# Fitting an antibody to a charged helical surface

The surface this antibody covers is helical and crowded with charge. It runs from an acidic stretch, past a tryptophan, to a stretch where basic and acidic side chains mingle. It belongs to a coiled coil domain-containing protein from Gammaproteobacteria, and the sequence used may be just one domain.

Target sequence: MSSESDRSAYEQKARAKLKEWNAEIDKLSAKAEQASADTKMKYRDEIDKLQTKRESMKKKLEQLHGKSGDAWDEFKDGVEDAWTDMKRSIERARDRLR

Starting antibody Fv: VH: EVQLVESGGGLVQPGGSLRLSCAASGFSSSFRRMHWVRQAPGKGLEWVAYIYRRYGTTSYADSVKGRFTISADTSKNTAYLQMNSLRAEDTAVYYCAREEFFLEEGGDRIIAYWGQGTLVTVSS VL: DIQMTQSPSSLSASVGDRVTITCRASQSIYSFLAWYQQKPGKAPKLLIYSASNLKSGVPSRFSGSRSGTDFTLTISSLQPEDFATYYCQQTDSYHNLTFGQGTKVEIK

Folding the sequences together gives this model.
Amino acid sequence: MSSESDRSAYEQKARAKLKEWNAEIDKLSAKAEQASADTKMKYRDEIDKLQTKRESMKKKLEQLHGKSGDAWDEFKDGVEDAWTDMKRSIERARDRLR
Amino acid sequence: EVQLVESGGGLVQPGGSLRLSCAASGFSSSFRRMHWVRQAPGKGLEWVAYIYRRYGTTSYADSVKGRFTISADTSKNTAYLQMNSLRAEDTAVYYCAREEFFLEEGGDRIIAYWGQGTLVTVSS
Amino acid sequence: DIQMTQSPSSLSASVGDRVTITCRASQSIYSFLAWYQQKPGKAPKLLIYSASNLKSGVPSRFSGSRSGTDFTLTISSLQPEDFATYYCQQTDSYHNLTFGQGTKVEIK
Repeated sequence: MSSESDRSAYEQKARAKLKEWNAEIDKLSAKAEQASADTKMKYRDEIDKLQTKRESMKKKLEQLHGKSGDAWDEFKDGVEDAWTDMKRSIERARDRLR
Repeated sequence: EVQLVESGGGLVQPGGSLRLSCAASGFSSSFRRMHWVRQAPGKGLEWVAYIYRRYGTTSYADSVKGRFTISADTSKNTAYLQMNSLRAEDTAVYYCAREEFFLEEGGDRIIAYWGQGTLVTVSS
Repeated sequence: DIQMTQSPSSLSASVGDRVTITCRASQSIYSFLAWYQQKPGKAPKLLIYSASNLKSGVPSRFSGSRSGTDFTLTISSLQPEDFATYYCQQTDSYHNLTFGQGTKVEIK
């Protein structure tokens, strides 16, 4: 069972990371927009998928806020699932859009 | 303290069946993937199966597909491996393993907790 | 299916030596590779995840790196307690979470 300060620190770290990923998605979008028309079309689907995953993580993090005890641990798992999915999707997109 | 305890191993004849259990305790969440990984005597690690309890999703190695079934009891924080049509090559120590989320370096889910294993011997 | 080819199969080294173990993936797995240590009679222990992220509590003499589909585990100064077998595992595809065949490290 986590303390209030531990839960707050976790949420702060998650929000900071989400902000970093917002910036990374913007950077990938700008890179894709500078590419040829064929490359741009190819990568728009990738960028849309990343934006959808970002919104999913944001929503789960909002749902986590204010929880405690077993409920906090359960909702935290949902956040971490989305976090893992987002982190991995960003790394794959970065490789593909080089 | 976190713990994974396997049980149900033993000696069984070829063609027989055996059910392994993995009881998890001390974990703050019951929704991480639970895996079975086996190791034949003197050999390397071989991933066998997982179950993702959040969605009931399962996956199996080709070597066991159709013969083994992984399941979980969400109320007991326990995973099971039902092994049917056992063969000599299924002889191994069977480890139960659980993923953990690692926040550092951007976060990821990786197998991090292991039981001590249960020995299954398939022999006439 | 993704195959992981690990080398060498075994090595002998002295305390204080730099030890390098290599794992090669049959296709791109990005950075999604973990390294495990297993001592005789014990379950494996996670050392490194995502190719280069050192798990908390693992000594800093352990490090991991990636070059394309080649992954390296390095022990900068081998200690007596590092006698073990080391395994890599691809963690990109959950259809088949393939391990390398292992590298046995023996202390002279």

All structures and binding changes here are computational predictions, not laboratory observations. Antibody residues carry H: for the heavy chain or L: for the light chain, and are numbered sequentially along each. Target residues have no prefix. Each variant is built from and compared with the template, the best design so far.

## The outer loops, CDR-H1 and CDR-L1

What does H:Ser28Tyr do? Predicted binding is essentially unchanged, and the template stays. Serine in CDR-H1 rests against Asp73, and tyrosine does the same, its ring finding no additional steady partner.

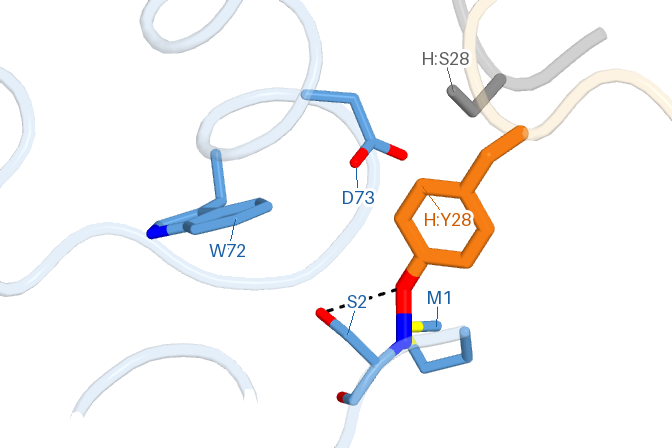
H:Ser28Tyr near Trp72 and Asp73, with the old side chain in gray, the new one in orange and target residues in blue. Throughout, dashed lines are the polar contacts of just the one model drawn; a bond that most other predictions lack is treated as absent in the text.

What if H:Ser28Tyr comes with H:Phe101Asn, L:Tyr30Gln and L:Thr91Trp? This variant is predicted to weaken binding greatly, and it cannot be placed reliably on the target. In the template, H:Phe101 of CDR-H3 lies against Glu80 and Trp83, while the L:Thr91 backbone hydrogen-bonds to Arg88. L:Tyr30 of CDR-L1 covers Arg92 and Asp95 and hydrogen-bonds to Arg96. Losing two contacting rings may be costly, but the substitutions cannot be judged separately.

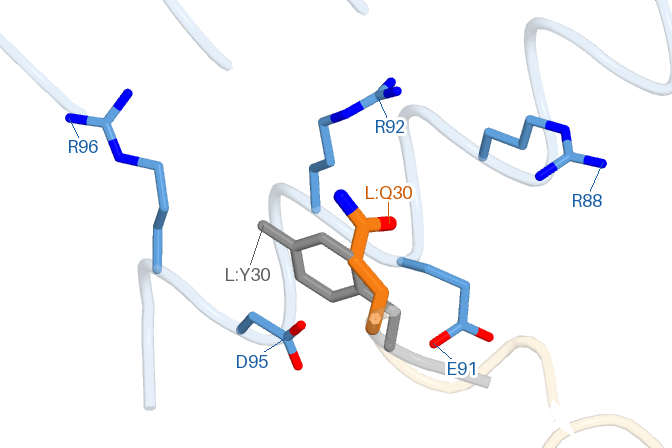
L:Tyr30Gln beside Arg92, Asp95 and Arg96.

How does L:Tyr30Trp fare alone? It is predicted to weaken binding. Tryptophan still lies against Arg92 and Asp95, and against Arg96 too, but the hydrogen bond to Arg96 disappears. A new one from H:Tyr52 to Asp77 does not compensate. This suggests that tyrosine's hydroxyl matters as well as its ring.

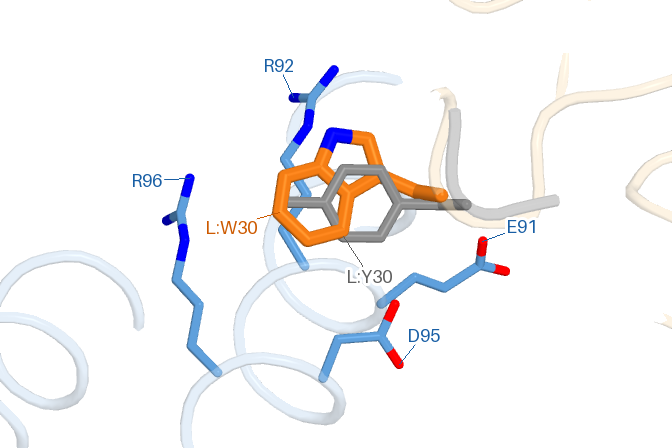
L:Tyr30Trp next to Glu91, Arg92, Asp95 and Arg96.

What about H:Ser29Ile, L:Phe32Trp, L:Lys55Gln and L:His95Gln together? Again the prediction is weaker binding. Isoleucine cannot make serine's hydrogen bond to Asp77. L:Phe32 lies across Arg88, Glu91 and Arg92, whereas tryptophan gains a hydrogen bond to Glu91 but leaves Arg92. The other two positions have no steady target contact before or after. The L:Tyr30 bond to Arg96 and the salt bridge from framework residue L:Arg66 to Asp95 also go, perhaps outweighing the heavy chain's gains at Asp73 and Asp77.

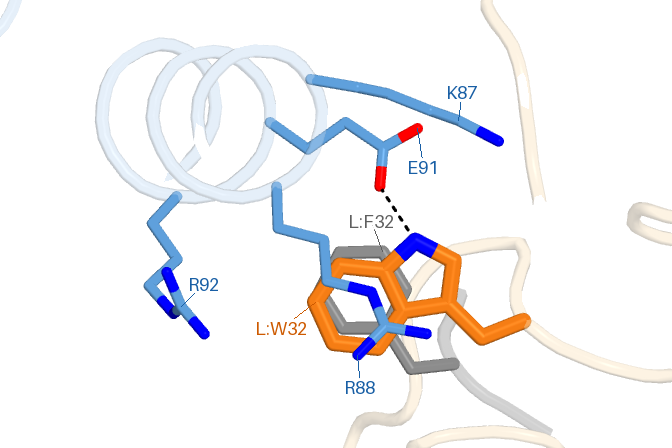
L:Phe32Trp alongside Arg88, Glu91 and Arg92.

And L:Tyr30Arg by itself? The model predicts far weaker binding and yields no trustworthy arrangement of the complex. Arginine might pair with Asp95, but it also brings positive charge toward Arg92 and Arg96. Repulsion and the loss of tyrosine's flat face could explain why it fares worse than tryptophan.

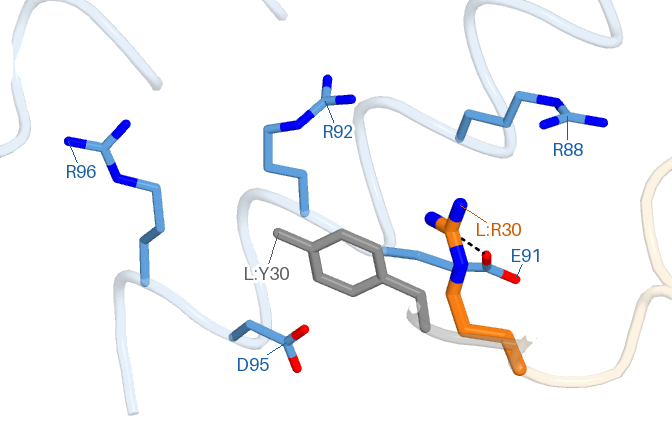
L:Tyr30Arg among Arg92, Asp95 and Arg96.

## CDR-H3 and the middle of the site

What happens when H:Ser29Ala, H:Phe101Met and H:Gly106Asp join L:Tyr30Arg? Predicted binding again falls sharply, with the antibody's position unresolved. The variant removes the hydroxyl that bonds to Asp77 and the ring beside Trp83. It also puts a charge on H:Gly106, whose backbone hydrogen-bonds to Trp83. Since L:Tyr30Arg alone gives a large predicted loss, we learn little about the other three.

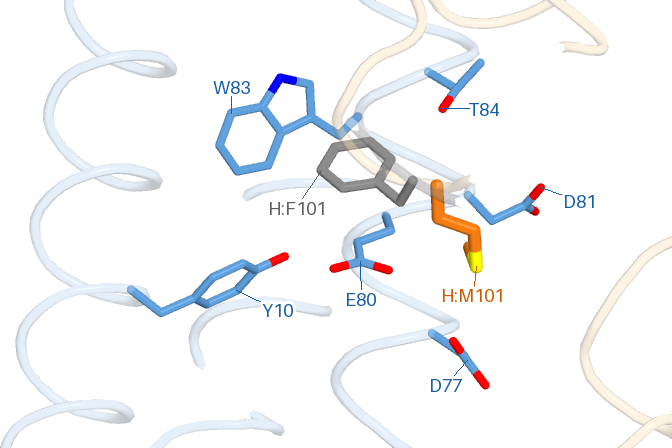
H:Phe101Met near Glu80 and Trp83, with the variant laid onto the template's pose.

How do H:Gly106Arg, H:Asp108Ile, H:Arg109Glu and L:Phe32Tyr work as a set? They are predicted to weaken binding severely, and no dependable complex emerges. In the template, H:Asp108 forms salt bridges with Lys87 and Arg88, and H:Arg109 forms one with Asp81 while lying against Glu80. Glutamate at H:109 would face those two acids, a plausible source of repulsion, though nothing isolates it.

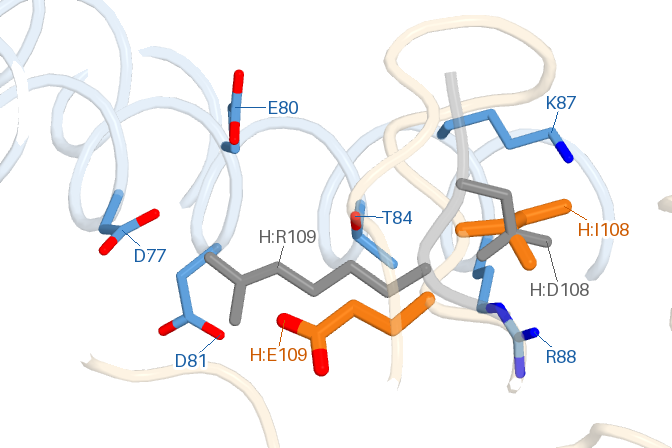
H:Arg109Glu and H:Asp108Ile near Glu80, Asp81, Lys87 and Arg88, with the variant laid onto the template's pose.

What does H:Asp108Gly do alone? It is predicted to strengthen binding, and the variant becomes the template. The salt bridges to Lys87 and Arg88 give way to a backbone hydrogen bond with Thr84. Along the loop, H:Leu103 gains contact with Ala14 and a backbone hydrogen bond to Trp83, and the H:Glu104 backbone bonds to Lys17. H:Arg109 loses its bond to the Asp77 backbone, while H:Arg32 no longer sits close to the like-charged Lys76. Glycine's small size and flexibility probably let the loop settle better, which can be worth more than exposed salt bridges.

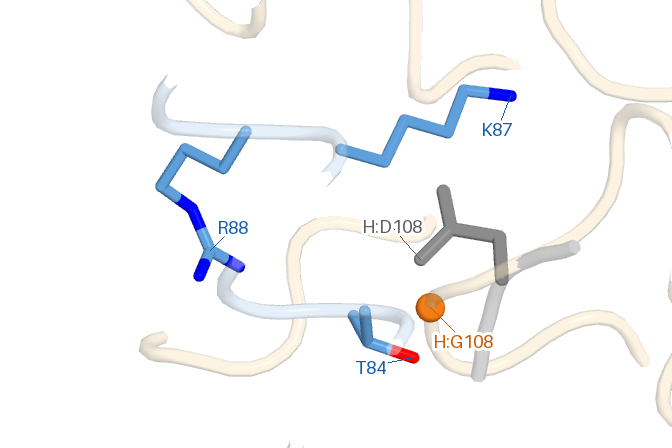
H:Asp108Gly beside Thr84, Lys87 and Arg88.

What comes of adding H:Ser30Asn, H:Leu103Ile, H:Gly107Asp and L:Tyr94Asn? Predicted binding strengthens, and all four pass into the template. H:Gly107 only grazes Thr84, but aspartate there forms salt bridges with Lys87 and Arg88. H:Glu105 also trades a backbone bond to Lys87 for a salt bridge. Isoleucine keeps leucine's contacts with Tyr10, Lys13 and Trp83, though not Ala14 or the backbone bond. H:30 shifts from brushing Asp73 to brushing Asp77, and L:94 gives up a hydrogen bond to Asp85 and contact with Arg88. Restoring an acid opposite the basic pair is an appealing explanation, but the gain belongs to the group.

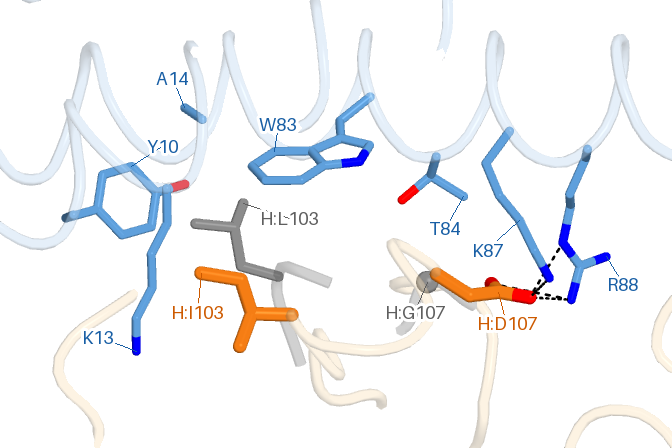
H:Leu103Ile and H:Gly107Asp with Tyr10, Lys13, Trp83, Lys87 and Arg88.

Where do H:Phe31Arg, H:Phe101Asn, H:Gly106Ile and H:Arg109Lys lead? To much weaker predicted binding, with the antibody shifted on the target. Arginine at H:31 keeps phenylalanine's contact with Asp77 and adds a salt bridge to Asp81. Asparagine at H:101 hydrogen-bonds to Glu80 and Lys76 but leaves Trp83, which isoleucine at H:106 now meets more fully than glycine does. Lysine at H:109 loses the contacts that arginine makes with Thr84 and Arg88 in this template. The new polar bonds apparently cannot repay the lost packing.

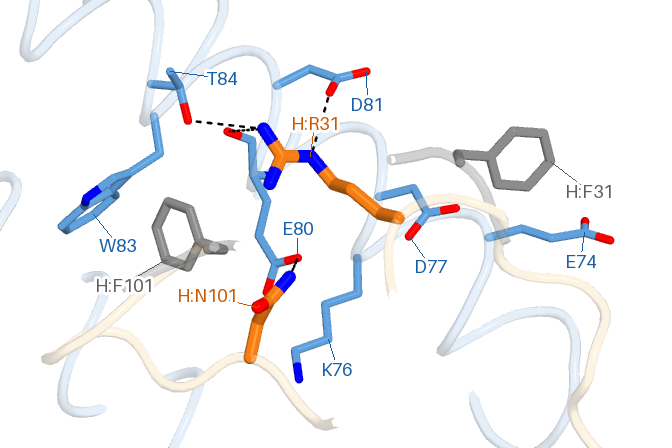
H:Phe31Arg and H:Phe101Asn near Asp77, Glu80, Asp81 and Trp83.

## Around Trp83, Lys87 and Arg88

What is the effect of H:Ser29Tyr, H:Ile103Asp, H:Asp107Trp and L:Phe32Trp? They are predicted to weaken binding greatly, leaving the binding geometry uncertain. Aspartate at H:103 puts a charge where isoleucine nestles against Tyr10, Lys13 and Trp83, and tryptophan at H:107 cannot form salt bridges with Lys87 and Arg88. The serine bonded to Asp77 and the phenylalanine over Arg88 are replaced too, so several causes are possible.

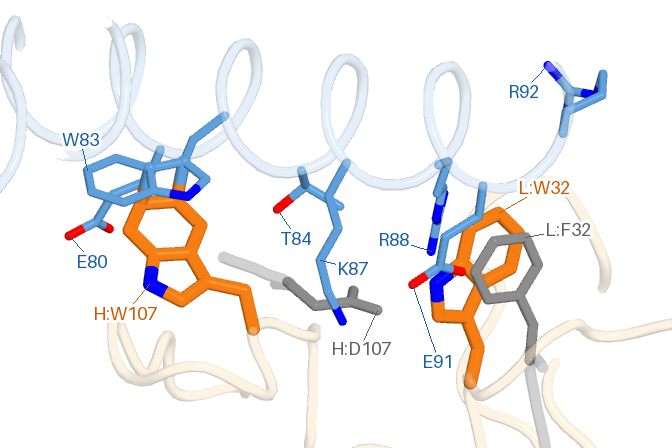
L:Phe32Trp and H:Asp107Trp around Lys87, Arg88, Glu91 and Arg92.

Does it differ if H:Asp107Trp and L:Phe32Trp come with H:Ser29Asn and H:Ile103Phe? The predicted loss is again large, and the antibody finds no reliable placement. Keeping a hydrophobic residue beside Trp83 and a small polar one near Asp77 is not enough. Suspicion falls on the two shared tryptophans, though neither is tested alone.

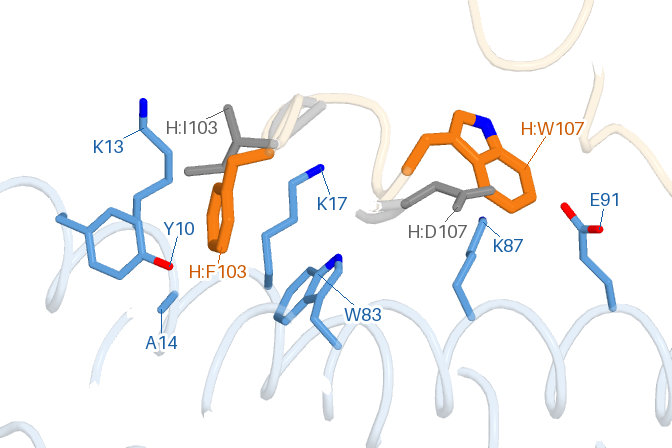
H:Ile103Phe and H:Asp107Trp near Tyr10, Lys13, Trp83 and Lys87.

What about the single substitution L:Phe32Glu? It is predicted to weaken binding dramatically. Phenylalanine spans Arg88, Glu91 and Arg92, while glutamate merely skims Arg88. Across the interface, H:Ser29 loses its bond to Asp77 and H:Tyr52 its packing against Asp81, although L:Ser50 gains a bond to Lys87. An acid might seem a natural partner for arginines, but their long side chains and flat tips appear to suit a ring better, and Glu91 may repel the new charge.

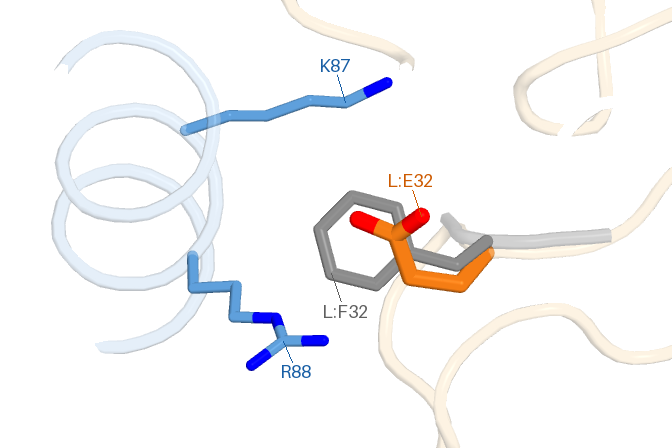
L:Phe32Glu near Lys87 and Arg88, with the old binder laid onto the new pose.

## Across the heavy and light chains

How does the template respond to H:Phe101Ile, H:Gly108Asp, L:Tyr30Asp and L:Ser31Ile? Predicted binding drops steeply, and the complex cannot be modelled with confidence. The variant removes the rings against Trp83 and Arg92, along with the L:Ser31 hydroxyl that bonds to Glu91. It also reverses the favorable glycine substitution by Thr84, now with H:Asp107 next door. Any of these could contribute.

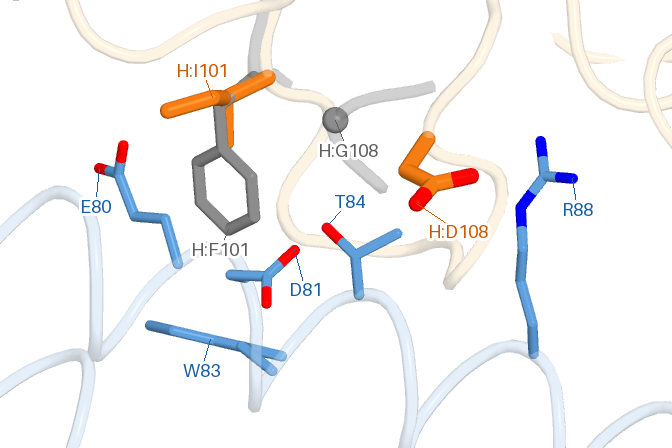
H:Gly108Asp and H:Phe101Ile near Glu80, Trp83, Thr84 and Arg88, with the variant laid onto the template's pose.

What do H:Ser28Trp, H:Phe101Tyr, H:Ile110Leu and L:Ser31Asp do together? They are predicted to weaken binding greatly, and the antibody moves. Where serine only brushes Met1 and Asp73, tryptophan lies against Asp6, Tyr10 and Trp72. H:101, though still aromatic, leaves Glu80 and Trp83 for Lys76, and H:110 loses its faint contact with Arg88. At L:31, the hydrogen bond to Glu91 becomes an encounter between two acids. The new contacts at the edge seem to come at the expense of the center.

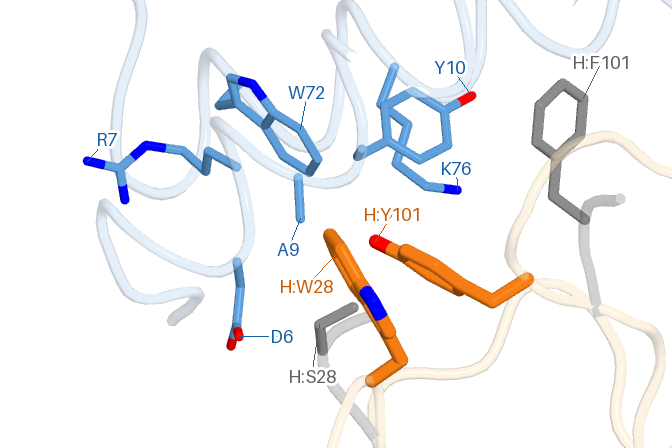
H:Ser28Trp and H:Phe101Tyr near Asp6, Tyr10, Trp72 and Lys76, with the old binder laid onto the new pose.

## The whole interface

The best design carries H:Ser30Asn, H:Leu103Ile, H:Gly107Asp, H:Asp108Gly and L:Tyr94Asn. It is predicted to bind far more strongly than the start, and its interface is modelled with confidence.

Final antibody: VH: EVQLVESGGGLVQPGGSLRLSCAASGFSSNFRRMHWVRQAPGKGLEWVAYIYRRYGTTSYADSVKGRFTISADTSKNTAYLQMNSLRAEDTAVYYCAREEFFIEEGDGRIIAYWGQGTLVTVSS VL: DIQMTQSPSSLSASVGDRVTITCRASQSIYSFLAWYQQKPGKAPKLLIYSASNLKSGVPSRFSGSRSGTDFTLTISSLQPEDFATYYCQQTDSNHNLTFGQGTKVEIK

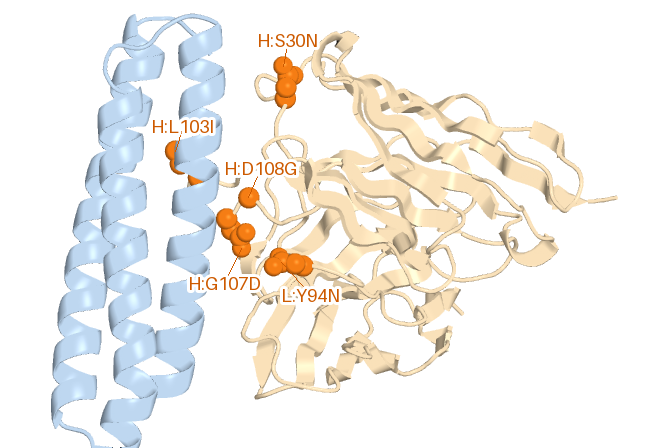
The final complex, with the target in pale blue, the binder in pale orange and side chains that differ from the start as orange spheres.

Along the acidic stretch, the predictions favor hydrogen-bond donors and a positive charge: H:Ser29 at Asp77, H:Arg32 at Asp77 and Glu80, and H:Tyr52 and H:Tyr55 at Asp81. Around Trp83 they favor the hydrophobic H:Phe101 and H:Ile103, the latter also reaching Tyr10 and Lys13. Glycine at H:108 lets the backbone meet Thr84, while H:Glu105 pairs with Lys87 and H:Asp107 with both Lys87 and Arg88. Of these positions, only H:108 is supported by a single substitution.

In the light chain, the predictions favor L:Phe32 across Arg88, Glu91 and Arg92, and L:Tyr30 with its hydroxyl at Arg96. L:Ser31 bonds to Glu91, and L:Asp92 and L:Arg66 pair with Arg92 and Asp95. The clearest things to avoid are arginine or tryptophan at L:30, glutamate at L:32 and aspartate at H:108. On this surface, the predictions favor keeping the light-chain rings and giving CDR-H3 room to settle, even at the cost of a salt bridge.